The binder covers a mostly helical patch on a peroxiredoxin from Alphaproteobacteria, where methionines and small residues form a largely nonpolar surface bordered by loops and charged side chains. All structures and binding outcomes here are predictions, with no measurements behind them.

Target sequence: MRIKTFFAGLALSGLTACASMPPTPPPAKERTDAMLTIITSADPETQLMALVLTRSAMEAGERPHILLCSAGGDLALKDAPASATAPLQPKGASPQGLLKMLMSGGVGVEVCAIYLPNRPFGAEALLDGVGVAKPEDMGARIAAPGETILSF

Starting binder sequence: QFMDVKMRVHEKVPDQKIVQEVEDKVLAYYLKNKDSKSPAELNEAMIAVIAQVLKDNGLSMADIQ

Backbone model:
């Protein structure tokens, strides 16, 4: 309901008092603690960077979700590329090692809907606990006001 | 605390087979128990899982201080 502001000038006669207020501006989009990290890269340093930033944001109060697309989906395989399990400096974490760490910390992980249809394996190849995203659900998340979305 | 303990496993344990076993067993525990336990209960239990995996491999929590 739009509220129109009415001011009676200096004359006071027969007031039906409605306080005059300017139109309420549209509410500013408030930032939420929801976060979506999208990983598409095959590069293990890029993959690890995305996961380190996601962990740091979670420690700062965000509620992240991880979406793995294209080559990024290979992080979620039981039989992942050697780069996914190779430790990187400075902390010795691998991309998949940190992915598992985040999952056991409560972070949801899904592969993109187009990941499995373009591969010679099905959902049985994914790590336990990894889902397949529905485009509708990801679209709703992208459209949600104030969510932080990072792509790598 | 829990995330710090897990990061110290990666940093302090050079044998990647042990690190992978820790992460696999912690994740398996989480997936089995996440719907029936609070976050605090899960974190405490998952630290105990880490301690047990280290012990089974001739290590201890002191090795990841």
């Amino acid at each position: 309901m739009r509220i129109k502001t009415f001011f009676a000038g200096l004359a006071l006669s027969g007031l039906t008092a409605c306080a005059s207020m300017p139109p309420t501006p549209p509410p500013a989009k408030e930032r939420t603690d929801a976060m979506l990290t999208i990983i598409t890269s095959a590069d293990p340093e890029t993959q690890l960077m995305a996961l380190v930033l996601t962990r740091s944001a979670m420690e700062a109060g965000e509620r992240p979700h991880i979406l793995l697309c294209s080559a990024g989906g290979d992080l979620a395989l039981k039989d992942a590329p050697a780069s996914a399990t190779a430790p990187l400096q400075p902390k010795g974490a691998s991309p998949q090692g940190l992915l598992k760490m985040l999952m056991s910390g409560g972070v949801g992980v899904e592969v993109c809907a187009i990941y499995l249809p373009n591969r010679p394996f099905g959902a049985e190849a994914l790590l336990d606990g990894v889902g397949v995203a529905k485009p509708e659900d990801m679209g709703a998340r992208i459209a949600a006001p104030g969510e932080t979305i990072l792509s790598f | 605390q829990f995330m710090d303990v897990k990061m110290r496993v990666h940093e302090k344990v050079p044998d990647q087979k042990i690190v992978q076993e820790v992460e696999d067993k912690v994740l398996a525990y989480y997936l089995k128990n996440k719907d029936s336990k609070s976050p605090a209960e899960l974190n405490e239990a998952m630290i105990a899982v880490i301690a047990q995996v280290l012990k089974d491999n001739g290590l201890s929590m002191a090795d990841i201080q």

The 65-residue binder meets this patch mainly with two helices. Helix 1 gathers around target Met101 and reaches target Arg55 and Lys91, while helix 2 runs past target Lys100, Met103 and Ser104. Each variant is made from, and compared with, the best design so far, called the template.

## Variant 1: positions 1 and 10

Together, p.Gln1Asp and p.His10Phe are predicted to stabilize the complex. Binder position 1 has no lasting hold on the target in either form. In helix 1, His10 lies against target Ala93, Gly97 and Met101; Phe10 keeps Ala93 and Gly97. Binder Glu23 also trades target Met101 for Gly97 and forms a salt bridge with Lys100, while binder Lys6 and Leu27 let go of target Ser104.

A nonpolar ring may suit the flat surface that alanine and glycine offer, though the swaps are not tested separately. Both enter the template.

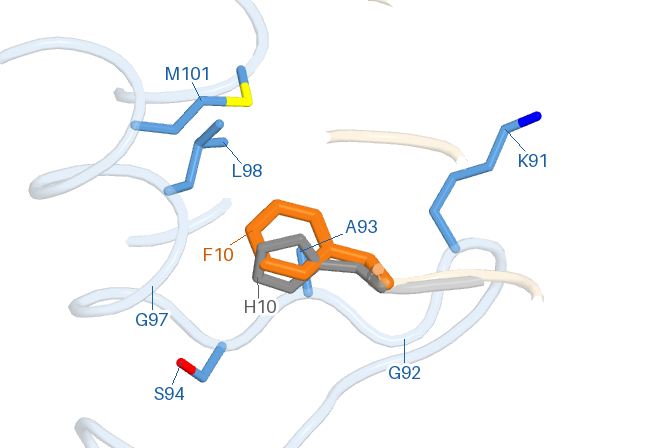
The p.His10Phe swap, with the old side chain gray, the new one orange, and target residues including Ala93, Gly97 and Met101 blue. The close-ups each come from a single predicted structure, whose polar contacts are dashed; the text follows the consensus of the predictions, so the two can differ.

## Variant 2: positions 26 and 30

With p.Val26Leu and p.Tyr30Asp, computed binding goes down sharply. In the template's helix 2, Val26 only grazes target Ser104, whereas Tyr30 covers target Met103, Ser104 and Gly106. The variant cannot be placed reliably, so its contacts are unknown. Replacing a broad ring with a short carboxylate could strip away that cover, but the larger leucine may also contribute.

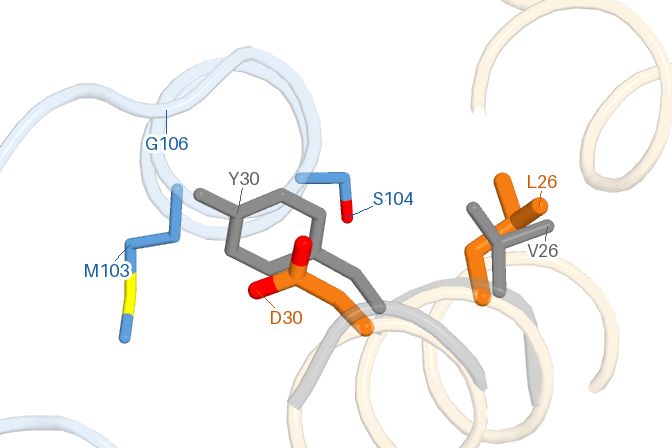
The p.Tyr30Asp and p.Val26Leu swaps, laid onto the template's pose beside target Met103, Ser104 and Gly106.

## Variant 3: position 10

The p.Phe10Leu variant is a much poorer predicted binder. Leucine still reaches target Ala93 but leaves Gly97. Binder Glu11 also loses its backbone hydrogen bond to target Lys91, and binder Glu23 its salt bridge to target Lys100. The branched side chain may sit awkwardly here and unsettle its neighbours.

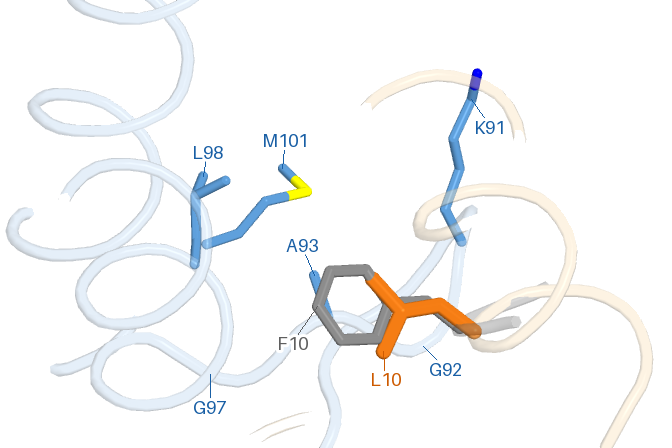
The p.Phe10Leu swap near target Lys91, Ala93 and Gly97.

## Variant 4: positions 30 and 46

Combining p.Tyr30Phe with p.Met46Val is expected to reduce affinity. Binder Phe30 retains the tyrosine's contacts with target Met103, Ser104 and Gly106. In helix 3, Met46 reaches target Ser104, which the shorter valine does not. Binder Leu27 picks up that serine, but the bridge from binder Glu23 to target Lys100 goes. The cost could lie in the missing hydroxyl, the missing methionine or both.

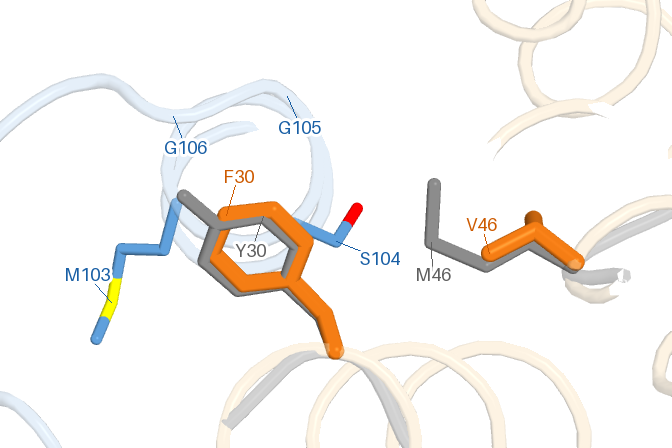
The p.Tyr30Phe and p.Met46Val swaps beside target Met103, Ser104, Gly105 and Gly106.

## Variant 5: position 2

The swap p.Phe2Trp is predicted to be advantageous. Near the start of helix 1, Phe2 touches only target Ser104, while tryptophan spans both Ser104 and Met101. Neighbouring binder Met3 gains target Gly105. The larger indole probably helps by covering more of the methionine's nonpolar surface. Trp2 is carried forward.

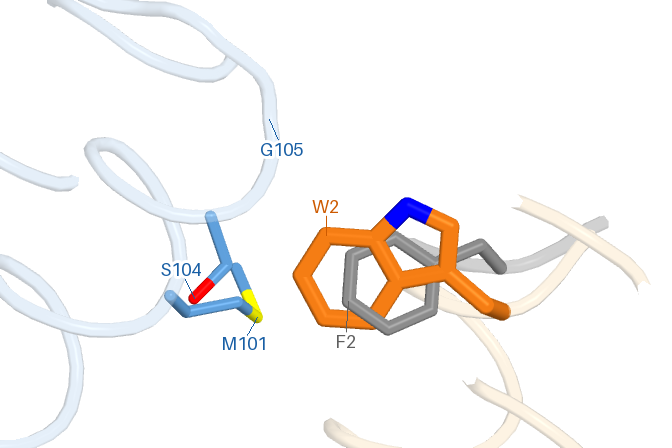
The p.Phe2Trp swap with target Met101, Ser104 and Gly105.

## Variant 6: position 65

Computed binding is essentially unchanged by p.Gln65Asn. This is the binder's last residue, and neither amide makes a persistent contact with the target, so shortening it has little to disturb. The template keeps Gln65.

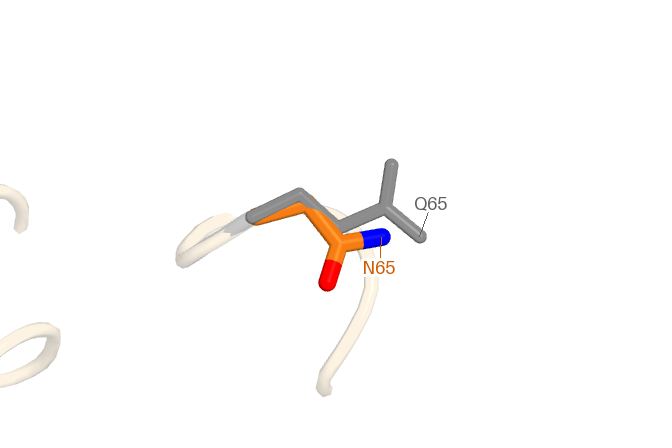
The p.Gln65Asn swap, with no target residue close enough to draw.

## Variant 7: position 27

In helix 2, p.Leu27Ile is predicted to be severely damaging. Binder Leu27 rests against target Lys100 and Met103, and with isoleucine no dependable binding arrangement emerges. The two residues match in size and are both hydrophobic, which points to shape. Branching next to the backbone may fit this spot poorly, and it is also less favorable in a helix.

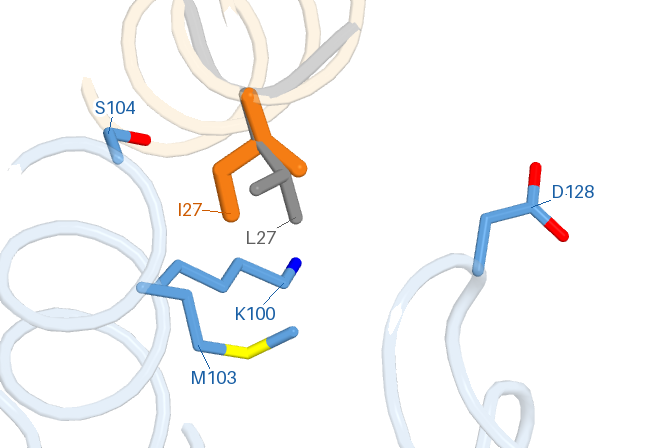
The p.Leu27Ile swap, laid onto the template's pose near target Lys100, Met103 and Ser104.

## Variant 8: position 10

Introducing p.Phe10Met is predicted to destabilize the complex. In the current template, Phe10 lies across target Gly92, Ala93 and Gly97, of which methionine keeps only Ala93. Binder Met3 also loses target Met101 and Gly105, and binder Asp4 its salt bridge to target Arg55. These more distant losses suggest that the flexible chain changes how helix 1 is seated.

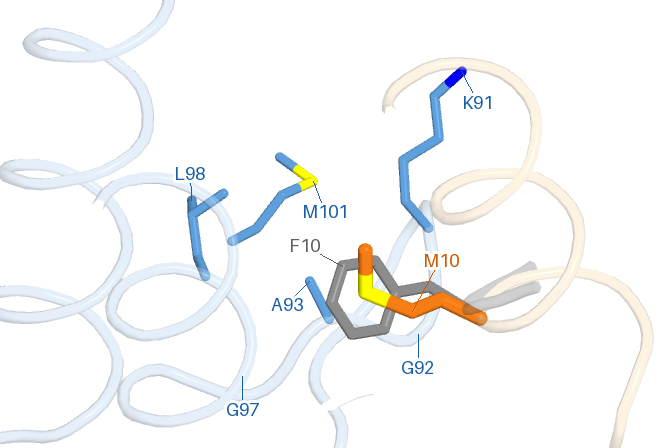
The p.Phe10Met swap beside target Gly92, Ala93 and Gly97.

## Variant 9: positions 4 and 20

The pair p.Asp4Glu and p.Gln20Leu is expected to reduce affinity greatly. Binder Asp4 bridges to target Arg55, despite lying near the like charge of target Glu59; the longer Glu4 engages neither. In helix 2, Leu20 settles against target Thr85, which glutamine only brushes, while binder Met3 loses target Met101 and Gly105. Keeping the charge evidently does not guarantee keeping the salt bridge, although either swap could be responsible for the decline.

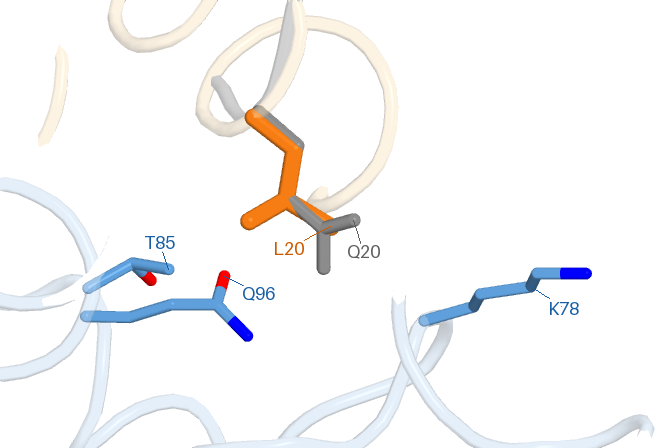
The p.Gln20Leu swap, with the old binder laid onto the new pose, near target Lys78, Thr85 and Gln96.

## Variant 10: position 16

The swap p.Gln16Pro is predicted to be tolerated, with no clear gain or loss. Binder Gln16 touches target Pro87, and proline gives up that contact, which therefore seems dispensable. The position lies at the start of helix 2, where proline's lack of a backbone NH usually matters little. Gln16 stays in the template.

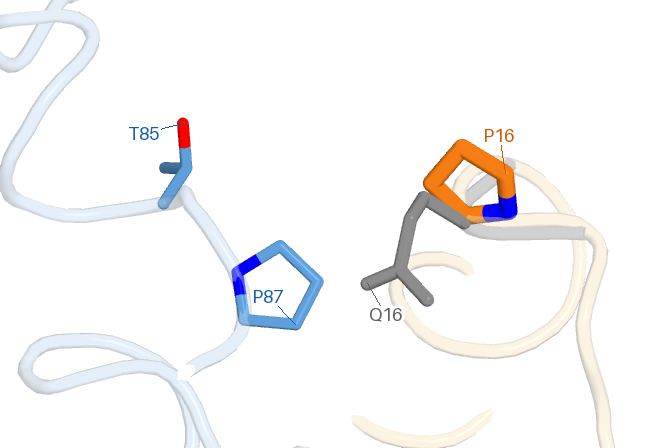
The p.Gln16Pro swap near target Thr85 and Pro87.

## Variant 11: position 27

With p.Leu27Arg, the design is a far poorer predicted binder. Leucine lies against target Met103 and Lys100, whereas the arginine variant's placement is too uncertain to read. A long, positively charged side chain is plausibly a bad match for a nonpolar spot beside a lysine.

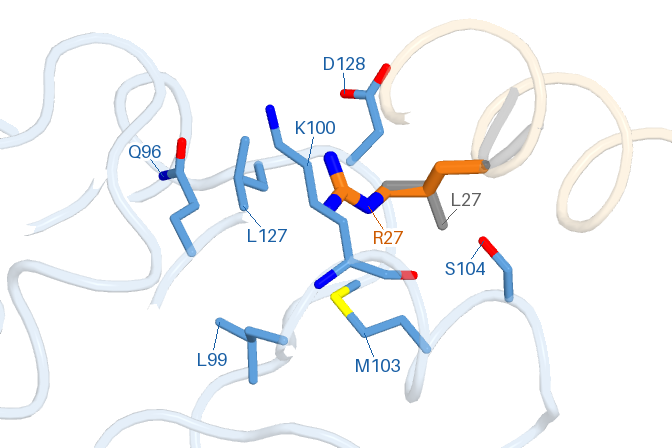
The p.Leu27Arg swap, laid onto the template's pose among target Lys100, Met103, Leu127 and Asp128.

## Variant 12: position 23

Computed binding goes down steeply with p.Glu23Tyr. From helix 2, Glu23 touches target Gly97 and pairs with the charge of Lys100. Tyrosine leans on target Lys100 and Met101 but cannot form a salt bridge. Meanwhile binder Trp2 exchanges target Met101 for Gly105, binder Met3 loses that glycine, and binder Lys6 gains a hydrogen bond to target Ser104. The lost charge may matter, as may a bulky ring rearranging the contacts around target Met101.

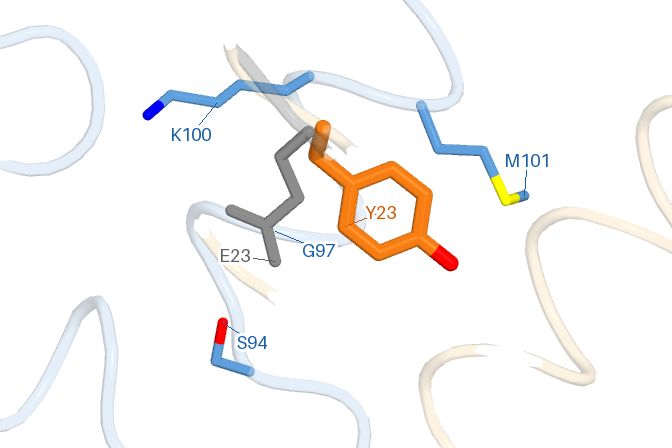
The p.Glu23Tyr swap with target Gly97, Lys100 and Met101.

## Variant 13: position 27

The swap p.Leu27Phe is predicted to destabilize the complex strongly. Phenylalanine keeps target Lys100 and Met103 and adds Leu127. Further along helix 2, however, Tyr30 loses target Gly106 and Leu31 loses target Gly129. The ring may prop that end of the helix away from the surface. Taken with isoleucine and arginine, this suggests a site closely fitted to leucine.

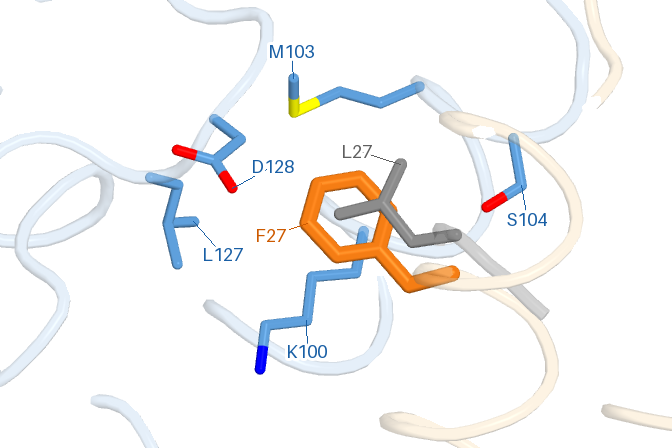
The p.Leu27Phe swap beside target Lys100, Met103 and Leu127.

## Variant 14: positions 10 and 31

Pairing p.Phe10Tyr with p.Leu31Tyr gives a poorer predicted binder. Binder Tyr10 preserves the ring's contacts and adds a hydrogen bond to the backbone of target Gly97. In helix 2, Tyr31 keeps target Gly129 but trades Asp128 for Met103. Binder Glu11 and Leu27 gain contact with target Lys91 and Ser104 respectively, and binder Met3 loses target Gly105. These changes do not readily explain the decline, and neither swap can be singled out.

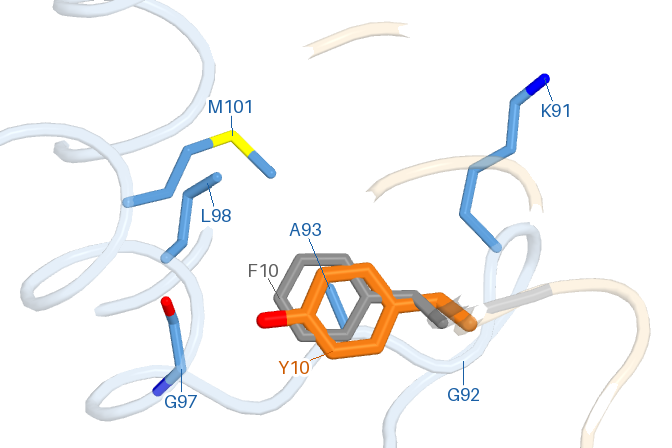
The p.Phe10Tyr swap near target Gly92, Ala93 and Gly97.

## Variant 15: positions 3 and 16

Together, p.Met3Gln and p.Gln16Val are predicted to be highly damaging. Binder Met3 nestles among target Met58, Met101 and Gly105, and glutamine holds none of them. Binder Val16 leaves target Pro87, the whole binder shifts, and its Asp4 parts from target Arg55. Since losing the Pro87 contact was tolerated earlier, the likelier cause is a polar amide facing methionines, though valine is not tested alone.

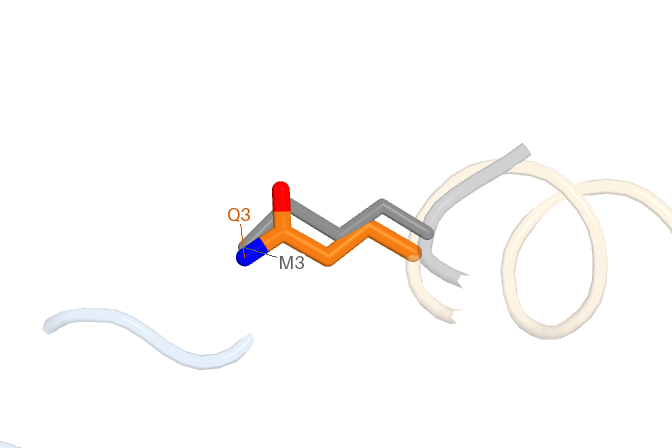
The p.Met3Gln swap, with the old binder laid onto the new pose and no target residue close enough to draw.

## Variant 16: position 6

In helix 1, p.Lys6Met is expected to enhance affinity. Both side chains lie against target Met101, but methionine does so without bringing a charge to the nonpolar patch, which may make it easier to bury. Binder Phe10 now reaches target Met101 too, while binder Met3 loses target Gly105 and binder Leu27 loses target Lys100. Met6 joins the template.

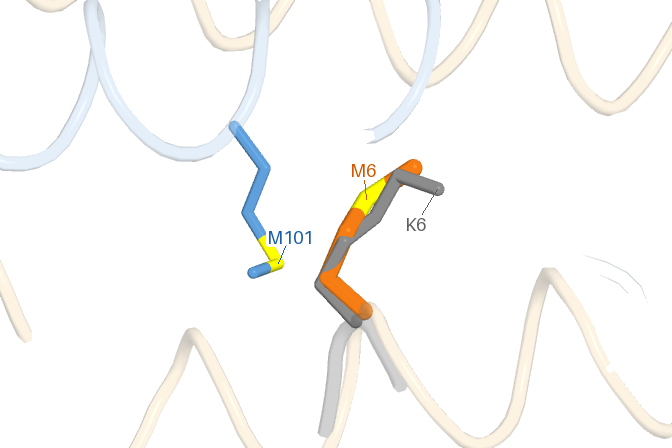
The p.Lys6Met swap beside target Met101.

## Variant 17: position 11

With p.Glu11Tyr, computed binding stays about level. Binder position 11 makes a backbone-to-backbone hydrogen bond with target Lys91, which survives the change of side chain. The ring adds contact with that lysine to no evident benefit, and the template retains Glu11.

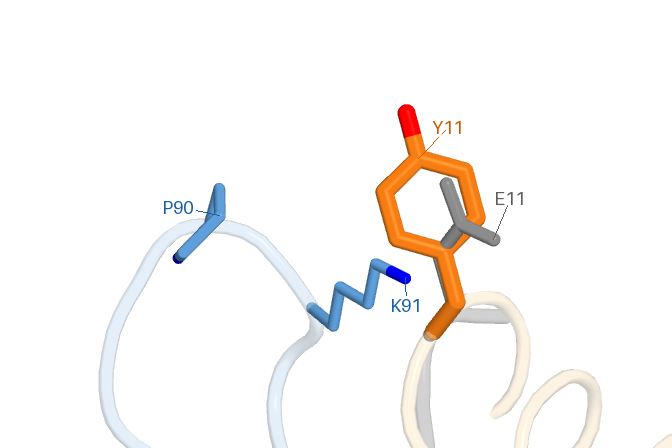
The p.Glu11Tyr swap near target Pro90 and Lys91.

## Variant 18: position 10

The swap p.Phe10Pro is predicted to be tolerated, leaving binding about the same. Proline keeps target Ala93 but gives up Gly97 and Met101. Binder Met7 loses target Lys91, and binder Glu23 loses target Lys100, salt bridge included. In return, binder Met3 gains target Arg55 and binder Leu27 regains target Lys100.

Proline usually strains a helix, and the contacts do not explain why it fares better than leucine or methionine did. The template now carries Met6, which might lessen its reliance on the ring. Phe10 is kept.

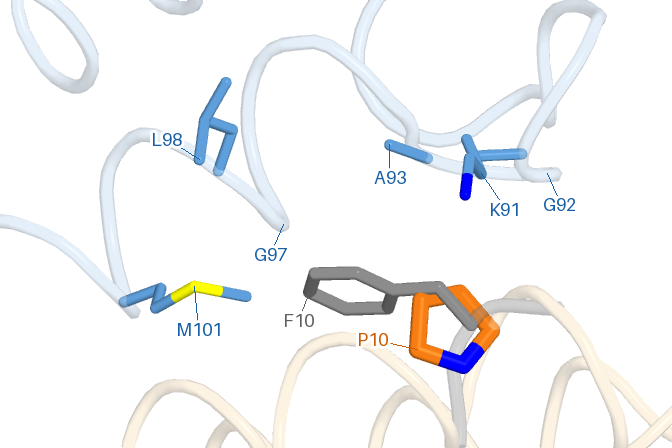
The p.Phe10Pro swap with target Ala93, Gly97 and Met101.

## Variant 19: position 23

Introducing p.Glu23Trp is expected to reduce affinity drastically. Binder Glu23 touches target Gly97 and bridges to Lys100, while the tryptophan variant yields no trustworthy model of the complex. As with tyrosine, a large ring replaces an acid. Because the Pro10 variant loses the same bridge without a clear penalty, crowding may matter as much as charge.

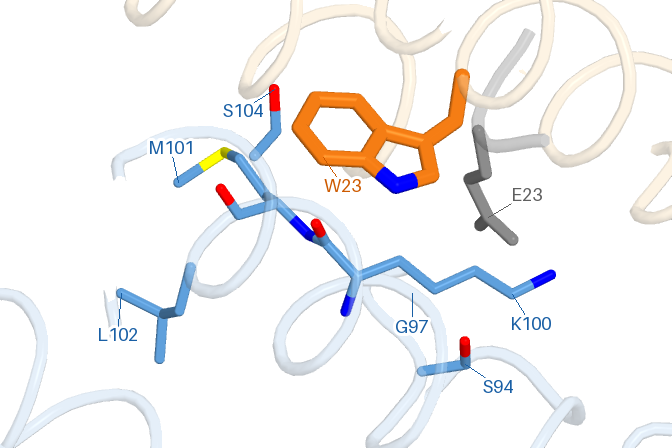
The p.Glu23Trp swap, laid onto the template's pose near target Gly97, Lys100 and Met101.

## The resulting design

The best design is variant 16, which carries p.Gln1Asp, p.Phe2Trp, p.Lys6Met and p.His10Phe. It is a far better predicted binder than the starting design, and its interface is modelled with confidence.

Final binder sequence: DWMDVMMRVFEKVPDQKIVQEVEDKVLAYYLKNKDSKSPAELNEAMIAVIAQVLKDNGLSMADIQ

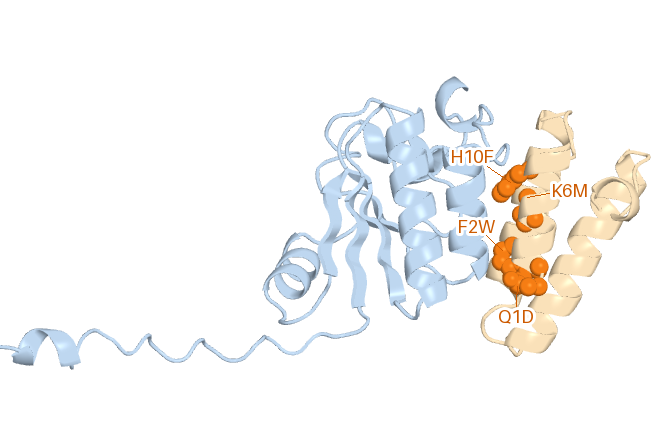
The whole final complex, with the target pale blue, the binder pale orange, and side chains that differ from the start as orange spheres.

## What this target wants

The predictions favor a nonpolar cluster around target Met101, supplied by binder Trp2, Met3, Met6, Met7 and Phe10. The clearest evidence is for a large aromatic at position 2 and an uncharged, hydrophobic chain at position 6, since each is tested alone. At position 10, phenylalanine is preferred to leucine or methionine over target Ala93 and Gly97, although the proline result shows that an aromatic ring is not always required.

On helix 2, the predictions favor leucine specifically at position 27, against target Met103, and glutamate at position 23, which joins binder Asp24 in pairing with target Lys100. Binder Tyr30 over target Met103, Ser104 and Gly106 also looks worth keeping, as do binder Met3 beside target Met58 and binder Asp4 beside target Arg55, though these rest on paired swaps. Binder positions 11, 16 and 65 each accept a substitution with little predicted effect.

The changes to avoid are large rings at binder position 23, beta-branched, aromatic or positively charged residues at 27, and probably a polar amide at 3 or a short acid at 30. Added contacts alone are a poor guide, because the predictions favor side chains that fit their own spot while leaving both helices well seated.